Student: The target is a DUF4365 domain-containing protein from Sphingomonadaceae: MFDVWAPEHSVLREKVIEHIFLAELSRHLLLDVGQPFEVLRPEYDAFGYDIVVQVGDAMRHIQLKATTAGGSRAHVDVQLALAQKPGGCVVWMFVDPATLNLGPFLWFGGSVGQPLPPLGDRSVRHSRGDADGIKKVRSGLRRLPRGEFTRFDNIRDLAMAMFSGTAAP

The starting minibinder is: DDDDEDEIRSLMQKYLSSISDLSVSIVRRSGNVTRAELNYRKGGRRRTGRALLVRDRRRGYRRVRLYYQDPDGKYYSFTRTRRLRR

A model of the two together, with the target as the first chain:
Amino acid sequence: MFDVWAPEHSVLREKVIEHIFLAELSRHLLLDVGQPFEVLRPEYDAFGYDIVVQVGDAMRHIQLKATTAGGSRAHVDVQLALAQKPGGCVVWMFVDPATLNLGPFLWFGGSVGQPLPPLGDRSVRHSRGDADGIKKVRSGLRRLPRGEFTRFDNIRDLAMAMFSGTAAP
Amino acid sequence: DDDDEDEIRSLMQKYLSSISDLSVSIVRRSGNVTRAELNYRKGGRRRTGRALLVRDRRRGYRRVRLYYQDPDGKYYSFTRTRRLRR
């Protein structure tokens, strides 16, 4: 039996989950919002995001995280480079291990077009110590606790938060 | 909670012009997120919309965010932050 959750399949599994997220978001944007949208993928992953989605004038640089539904994970490690991207945000998805269905969604982001909200100062240390056994700070990562996120039950509610424009004065 | 309905009404009326007869119906509360359905008149037509009210309570500040989807599918947001004195 093929084990989707075996460690040797992690890259495949992560890509499939990304495709499911994009498919569900795209379906919602196409059918429920009724607006054209663009999806951009980075040529390489040095810049702190996995995908860019633009709906009209609303642009989001999205870093994706995933955890098995029912998991007790208390935080995610966020690439600091995301903090300078327009409309940068983190989407942390819960995944049903039997079906790969997505939801709920935890979201961390500011207004459209604005930088990511402050990531705080919780540093991430390397998993291995140096020659003296001392674990050094991973300068490109920040630990973002689960409590910093807003929970949305479904993709439609998430999209409202992600692509809302500023109200007219 | 009546405070959620009043907050949604206040923000909608403050930031959207030319609406009347606004009705706010709370559909669901889940944690700090409240989903509401909106019914109102604009330009002589009855319209429906959808809103999410998010209340963040953090050390040093409280924040209210309202996300609103109009009948044409467009999304809007309003944010109000009050810093708590320390």
């Amino acid at each position: 039996m093929f084990d989707v959750w075996a460690p040797e399949h992690s890259v495949l599994r992560e890509k499939v989950i990304e495709h499911i997220f994009l498919a569900e978001l795209s379906r919602h944007l196409l059918l429920d919002v009724g607006q054209p949208f663009e999806v951009l993928r980075p040529e390489y992953d040095a810049f702190g995001y996995d995908i860019v989605v633009q709906v009209g004038d609303a642009m989001r640089h999205i870093q994706l995280k995933a955890t098995t539904a029912g998991g007790s994970r208390a935080h995610v490690d966020v690439q600091l480079a995301l903090a300078q991207k327009p409309g940068g945000c983190v989407v942390w998805m819960f995944v049903d291990p039997a079906t790969l269905n997505l939801g709920p969604f935890l979201w961390f982001g500011g207004s459209v077009g604005q930088p990511l909200p402050p990531l705080g100062d919780r540093s991430v240390r390397h998993s291995r110590g140096d020659a003296d056994g001392i674990k050094k700070v991973r300068s490109g990562l920040r630990r973002l606790p689960r409590g910093e996120f807003t929970r949305f039950d479904n993709i439609r509610d998430l999209a409202m938060a992600m692509f809302s424009g500023t109200a007219a004065p | 909670d009546d405070d959620d309905e009043d907050e949604i009404r206040s923000l909608m009326q403050k930031y959207l012009s030319s609406i009347s007869d606004l009705s706010v119906s709370i559909v669901r509360r889940s944690g700090n997120v409240t989903r509401a359905e909106l019914n109102y008149r604009k330009g002589g037509r009855r319209r429906t919309g959808r809103a999410l009210l998010v209340r963040d309570r953090r050390r040093g500040y409280r924040r209210v965010r309202l996300y609103y989807q109009d009948p044409d599918g467009k999304y809007y947001s309003f944010t109000r932050t009050r810093r708590l004195r320390r």

Tutor: All the structures and binding outcomes here are computed predictions rather than measurements.

Student: What does Tyr75→Pro do to the binder?

Tutor: Predicted binding is far weaker, so the starting design remains the running best. Tyr75, on the binder's fifth strand, rests against target Val33, Ala159, Met160, Phe163 and Ser164, hydrogen-bonds to target His28, and pairs its backbone with target Gly165. The mutant cannot be placed reliably on the target. Proline lacks both the aromatic ring and a backbone NH, so it probably disrupts packing and strand pairing together.

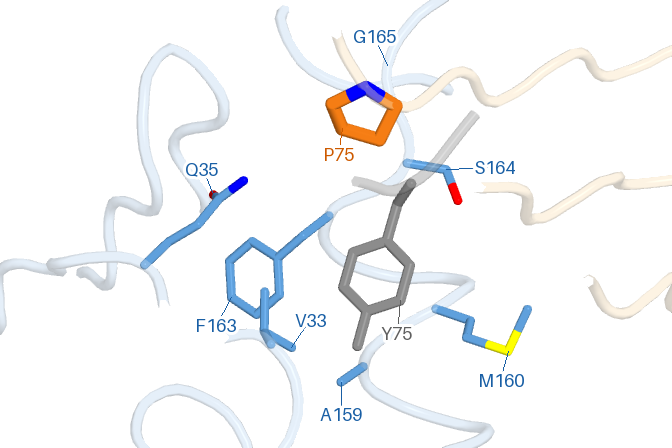
Tyr75→Pro is overlaid on the earlier design's pose near target Val33, Met160 and Gly165, with the old side chain gray, the new one orange and target residues blue. Only one of the repeated predictions is pictured each time, with dashes for its possible hydrogen bonds; the description keeps to bonds found in a majority of the models.

Student: What about Ser10→Ala/Asp56→Lys?

Tutor: Predicted affinity is higher, and this mutant becomes the running best. On the binder's third strand, Asp56 only grazes target Thr150, whereas Lys56 hydrogen-bonds to the backbone of target Glu148. Binder Tyr76 also gains contact with target Ala168, while binder Ser77 loses its backbone bond to target Ala167. A positive charge plausibly suits the neighborhood of a glutamate. Position 10, in the first helix, has no lasting target contact either way, but the substitutions arrive together, so neither can take sole credit.

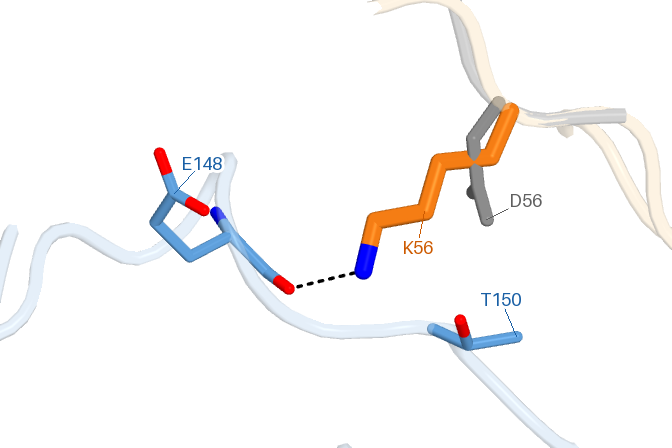
Asp56→Lys is shown with target Glu148 and Thr150.

Student: How does Ser77→Asn fare?

Tutor: It strengthens predicted binding and is carried forward. Ser77, on the fifth strand, bonds only to the backbone of target Gly165. Asn77 keeps the backbone pairing there, restores it with target Ala167, and hydrogen-bonds to target Ser111 and Ser164 while lying against the latter. Binder Tyr76 now meets Ala167 too. The longer amide, both a donor and an acceptor, seems to reach partners that serine cannot.

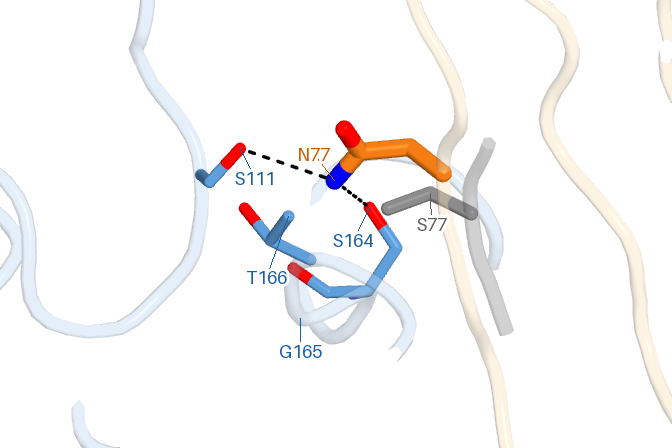
Ser77→Asn appears beside target Ser111, Ser164 and Gly165.

Student: And Arg28→Glu?

Tutor: Predicted affinity is about the same, and the running best stands. Arg28, on the first strand, forms a salt bridge with target Asp153, and glutamate puts a negative charge beside that aspartate instead. The contacts do not explain why this is tolerated, though an ion pair open to water can contribute little.

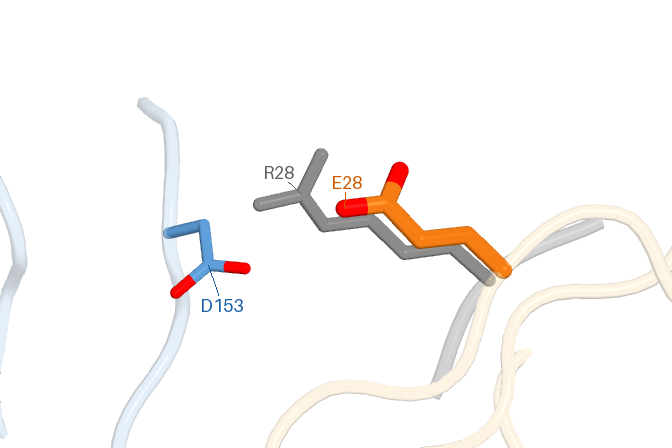
Arg28→Glu is drawn with target Asp153.

Student: What happens with Leu22→Ile/Lys56→Arg?

Tutor: Predicted binding is stronger, so both join the running best. Position 56 shifts its hydrogen bond from the backbone of target Glu148 to that of Phe149. Loop position 22 has no persistent target contact before or after. Elsewhere, binder Leu16, Tyr76 and Phe78 gather against target Pro169, with Phe78 leaving Ala167. That nonpolar packing may help, but this mutant cannot show which substitution is responsible.

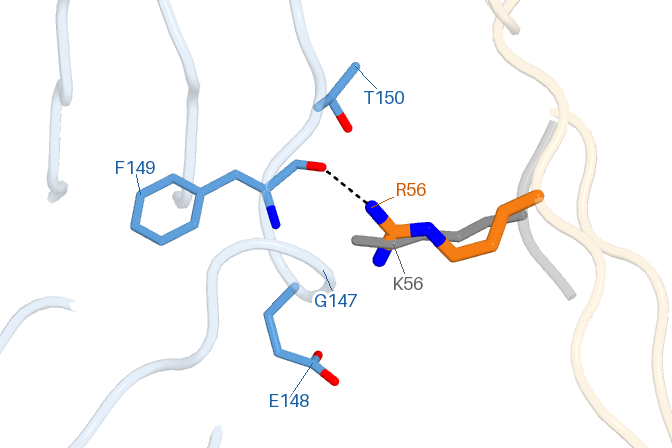
Lys56→Arg is shown near target Glu148, Phe149 and Thr150.

Student: What does Tyr75→Phe do?

Tutor: It leaves predicted binding essentially unchanged, and tyrosine stays. Phenylalanine loses target Ala159 but still meets target Val33, Met160, Phe163 and Ser164, and keeps the backbone bond to Gly165. The hydrogen bond to target His28 is already absent in the running best, so the ring and backbone appear to matter more than the hydroxyl.

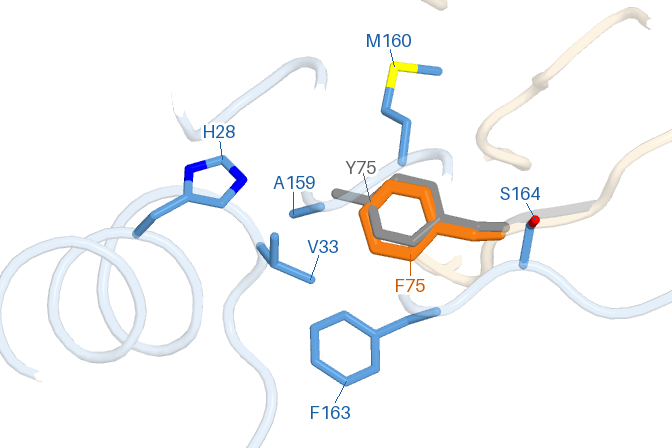
Tyr75→Phe sits among target His28, Val33, Met160 and Phe163.

Student: And Tyr67→Phe?

Tutor: Predicted affinity is lower, so the substitution is dropped. Tyr67, on the fourth strand, lies against target Met160, Ala161 and Ser164. Phenylalanine keeps the first two but loses Ser164, although binder Asn77 adds a hydrogen bond to the backbone of target Gly165. The hydroxyl has no modelled hydrogen bond to the target, so its value may lie in filling the space beside that polar serine.

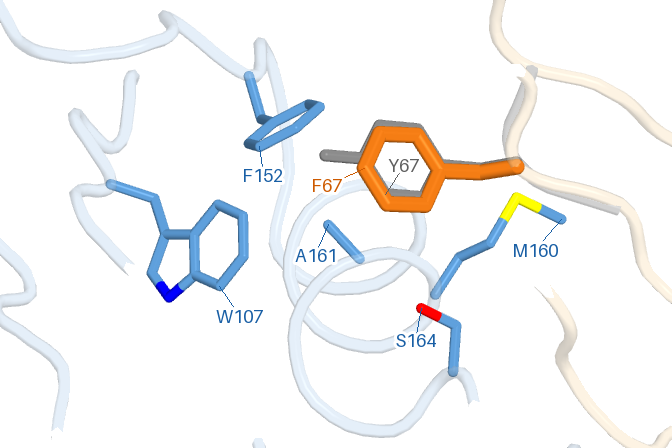
Tyr67→Phe is drawn with target Met160, Ala161 and Ser164.

Student: How about Arg28→Lys/Arg56→Lys?

Tutor: Predicted affinity holds level, and both arginines stay. Lys28 preserves the salt bridge to target Asp153, and Lys56 returns to the backbone of target Glu148. Either positive residue seems adequate at these positions. That hints at a role for Ile22 in the earlier gain, without isolating it.

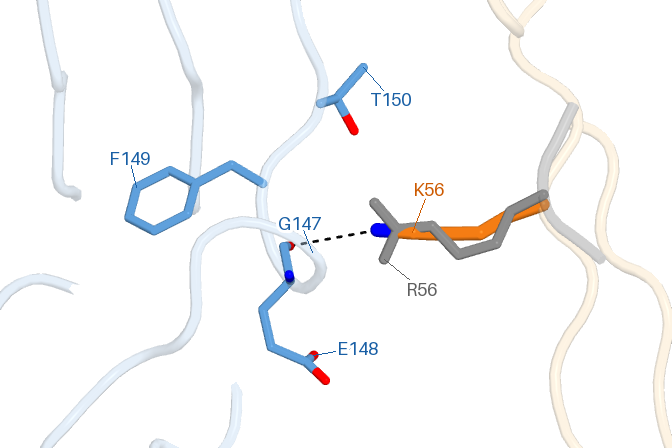
Arg56→Lys appears beside target Glu148 and Phe149.

Student: What comes of Gly73→Asn?

Tutor: Predicted binding weakens, and glycine is retained. Gly73, on the fifth strand, only brushes target Val33, while asparagine presses against it and hydrogen-bonds to its backbone. However, binder Tyr67 loses target Ser164, and binder Phe78 loses target Pro169. Making room for a side chain may shift the sheet enough to outweigh the new bond.

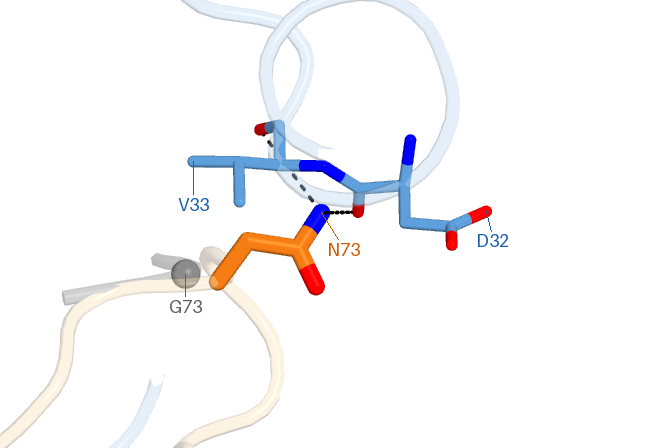
Gly73→Asn is shown with target Asp32 and Val33.

Student: What about Val54→Ser?

Tutor: This mutant has lower predicted affinity and is set aside. Val54, on the third strand, sits against target Thr150, which the smaller, polar serine hardly reaches. Binder Leu16 and Tyr76 also lose target Pro169, and binder Tyr67 trades target Ser164 for Phe152. A new salt bridge from binder Arg56 to target Glu148 does not compensate. Valine's branched, nonpolar shape probably fits the threonine better.

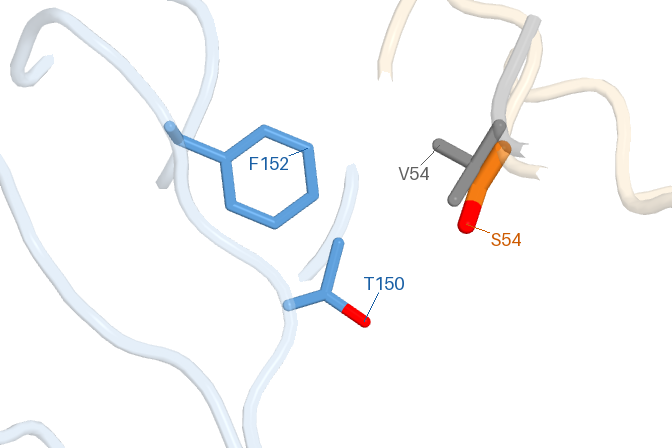
Val54→Ser is drawn near target Thr150 and Phe152.

Student: How does Arg35→Gln/Arg50→Phe turn out?

Tutor: Predicted binding is weaker, and neither is kept. These arginines, on the second and third strands, both form salt bridges with target Asp157, and Arg50 also lies along target Arg156 and Met160. The glutamine only skims Arg156 and Asp157. The phenylalanine still touches Arg156 and removes the like charge beside it, but loses Asp157 and Met160. Among other shifts, binder Arg28 picks up a salt bridge to Asp157. Losing the original ion pairs is a likely cost, though the substitutions cannot be judged separately.

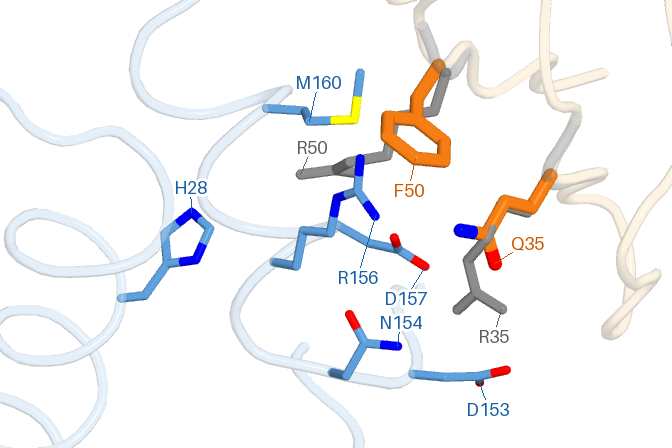
Arg35→Gln/Arg50→Phe is shown with target Arg156, Asp157 and Met160.

Student: And Arg28→His?

Tutor: There is no clear change in predicted affinity, so arginine remains. A hydrogen bond to target Asp153 replaces the salt bridge. Together with the glutamate and lysine mutants, this suggests that charge at binder position 28 matters little.

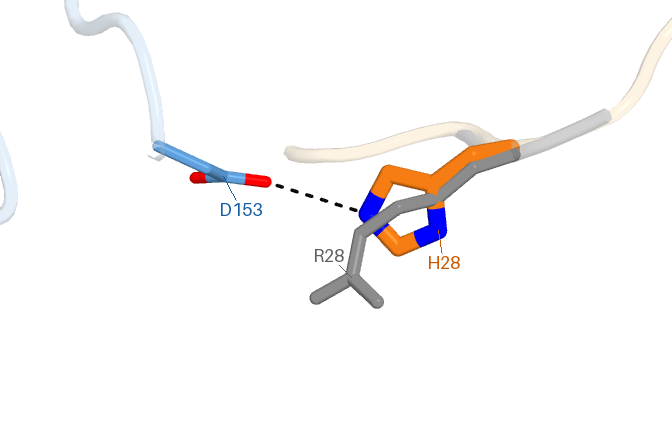
Arg28→His appears next to target Asp153.

Student: What does Arg28→Lys/Tyr67→Phe give?

Tutor: It gives weaker predicted binding, leaving the running best in place. Lys28 keeps the salt bridge to target Asp153, while Phe67 again loses target Ser164. Binder Leu16, Tyr76 and Phe78 all let go of target Pro169. Since Tyr67→Phe alone also lowers predicted affinity, it is the likelier cause.

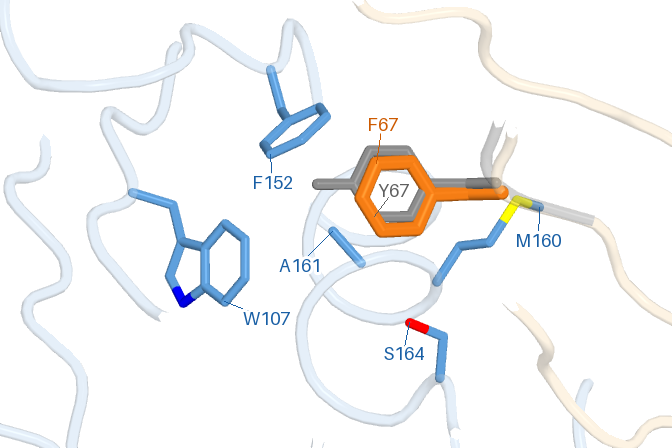
Tyr67→Phe is shown among target Phe152, Met160, Ala161 and Ser164.

Student: What about Leu52→Asp/Asn77→Arg?

Tutor: Predicted affinity is far lower, and the mutant is discarded. Leu52, on the third strand, nestles against target Phe152, Asp157 and Met160, while Asn77 bonds to target Ser111 and Ser164. No dependable bound arrangement emerges for the mutant. Aspartate would put a charge against nonpolar residues and another aspartate, and arginine may be too long for the serines. Either or both could be responsible.

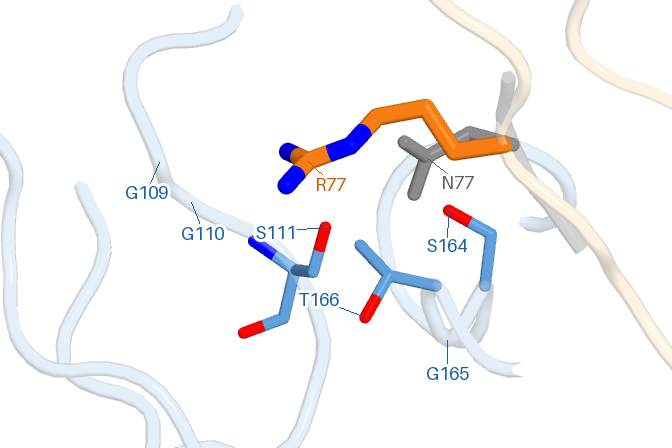
Asn77→Arg is overlaid on the earlier design's pose near target Ser111, Ser164 and Gly165.

Student: How does Asn32→Glu/Tyr67→Phe fare?

Tutor: Predicted binding is much weaker, so neither is adopted. Binder Asn32, in a loop, has no stable target contact, and glutamate only grazes target Phe149 and Thr150. Phe67 loses target Ser164 as before, and binder Phe78 moves from target Pro169 to Ala167. The drop exceeds that of Tyr67→Phe alone, suggesting that Glu32 adds a cost in this combination, though its faint contacts do not explain why.

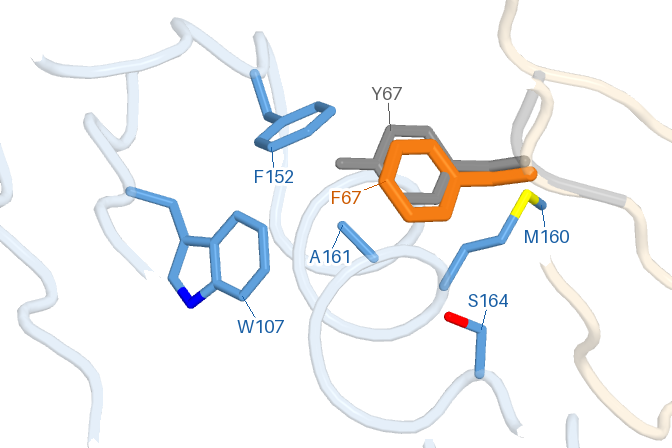
Tyr67→Phe is drawn beside target Trp107, Met160, Ala161 and Ser164.

Student: And Asn77→Leu?

Tutor: Predicted affinity falls sharply, and asparagine stays. Leucine still touches target Ser111 and Ser164 and keeps the backbone pairing with target Gly165, but its side chain cannot hydrogen-bond to either serine. Because leucine and asparagine are similar in size, the loss points to those polar bonds.

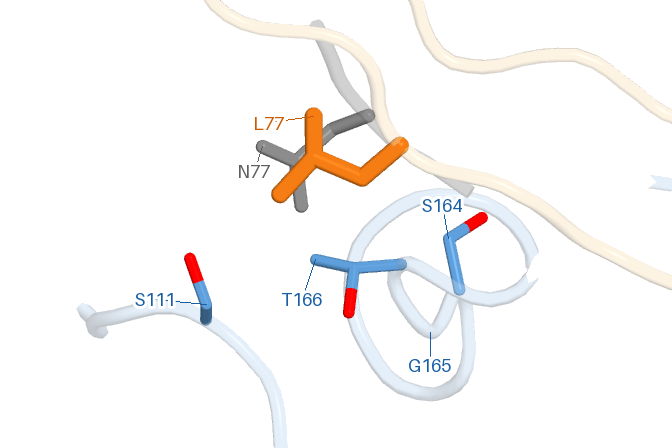
Asn77→Leu is shown with target Ser111, Ser164 and Gly165.

Student: Which design is best overall?

Tutor: It carries Ser10→Ala/Leu22→Ile/Asp56→Arg/Ser77→Asn, and its predicted binding is far stronger than the starting design's, with a confidently modelled interface. Its sequence is: DDDDEDEIRALMQKYLSSISDISVSIVRRSGNVTRAELNYRKGGRRRTGRALLVRRRRRGYRRVRLYYQDPDGKYYNFTRTRRLRR

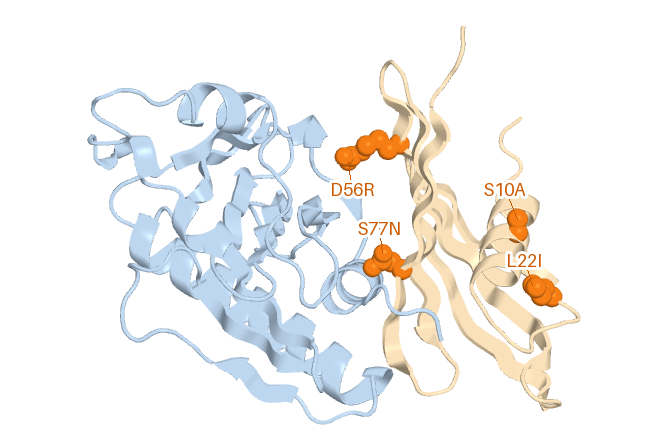
The whole final complex shows the target in pale blue and the binder in pale orange, with side chains that differ from the start as orange spheres.

Student: What does this target want from a binder?

Tutor: The predictions favor a fifth strand that pairs with the backbone of target Gly165, with an aromatic ring at binder position 75 against target Val33, Met160 and Phe163, and asparagine at 77 bonding to target Ser111 and Ser164. They prefer tyrosine at binder position 67, glycine at 73, and valine at 54 against target Thr150.

Less directly, paired substitutions support binder Leu52 against target Phe152 and Met160, binder Arg35 and Arg50 facing target Asp157, and lysine or arginine at 56 near target Glu148 and Phe149. Binder position 28 tolerates either charge.

The predictions disfavor proline at binder position 75, leucine at 77, phenylalanine at 67, asparagine at 73 and serine at 54. Aspartate at 52, arginine at 77 and glutamate at 32 also look risky, though each appears only alongside another substitution.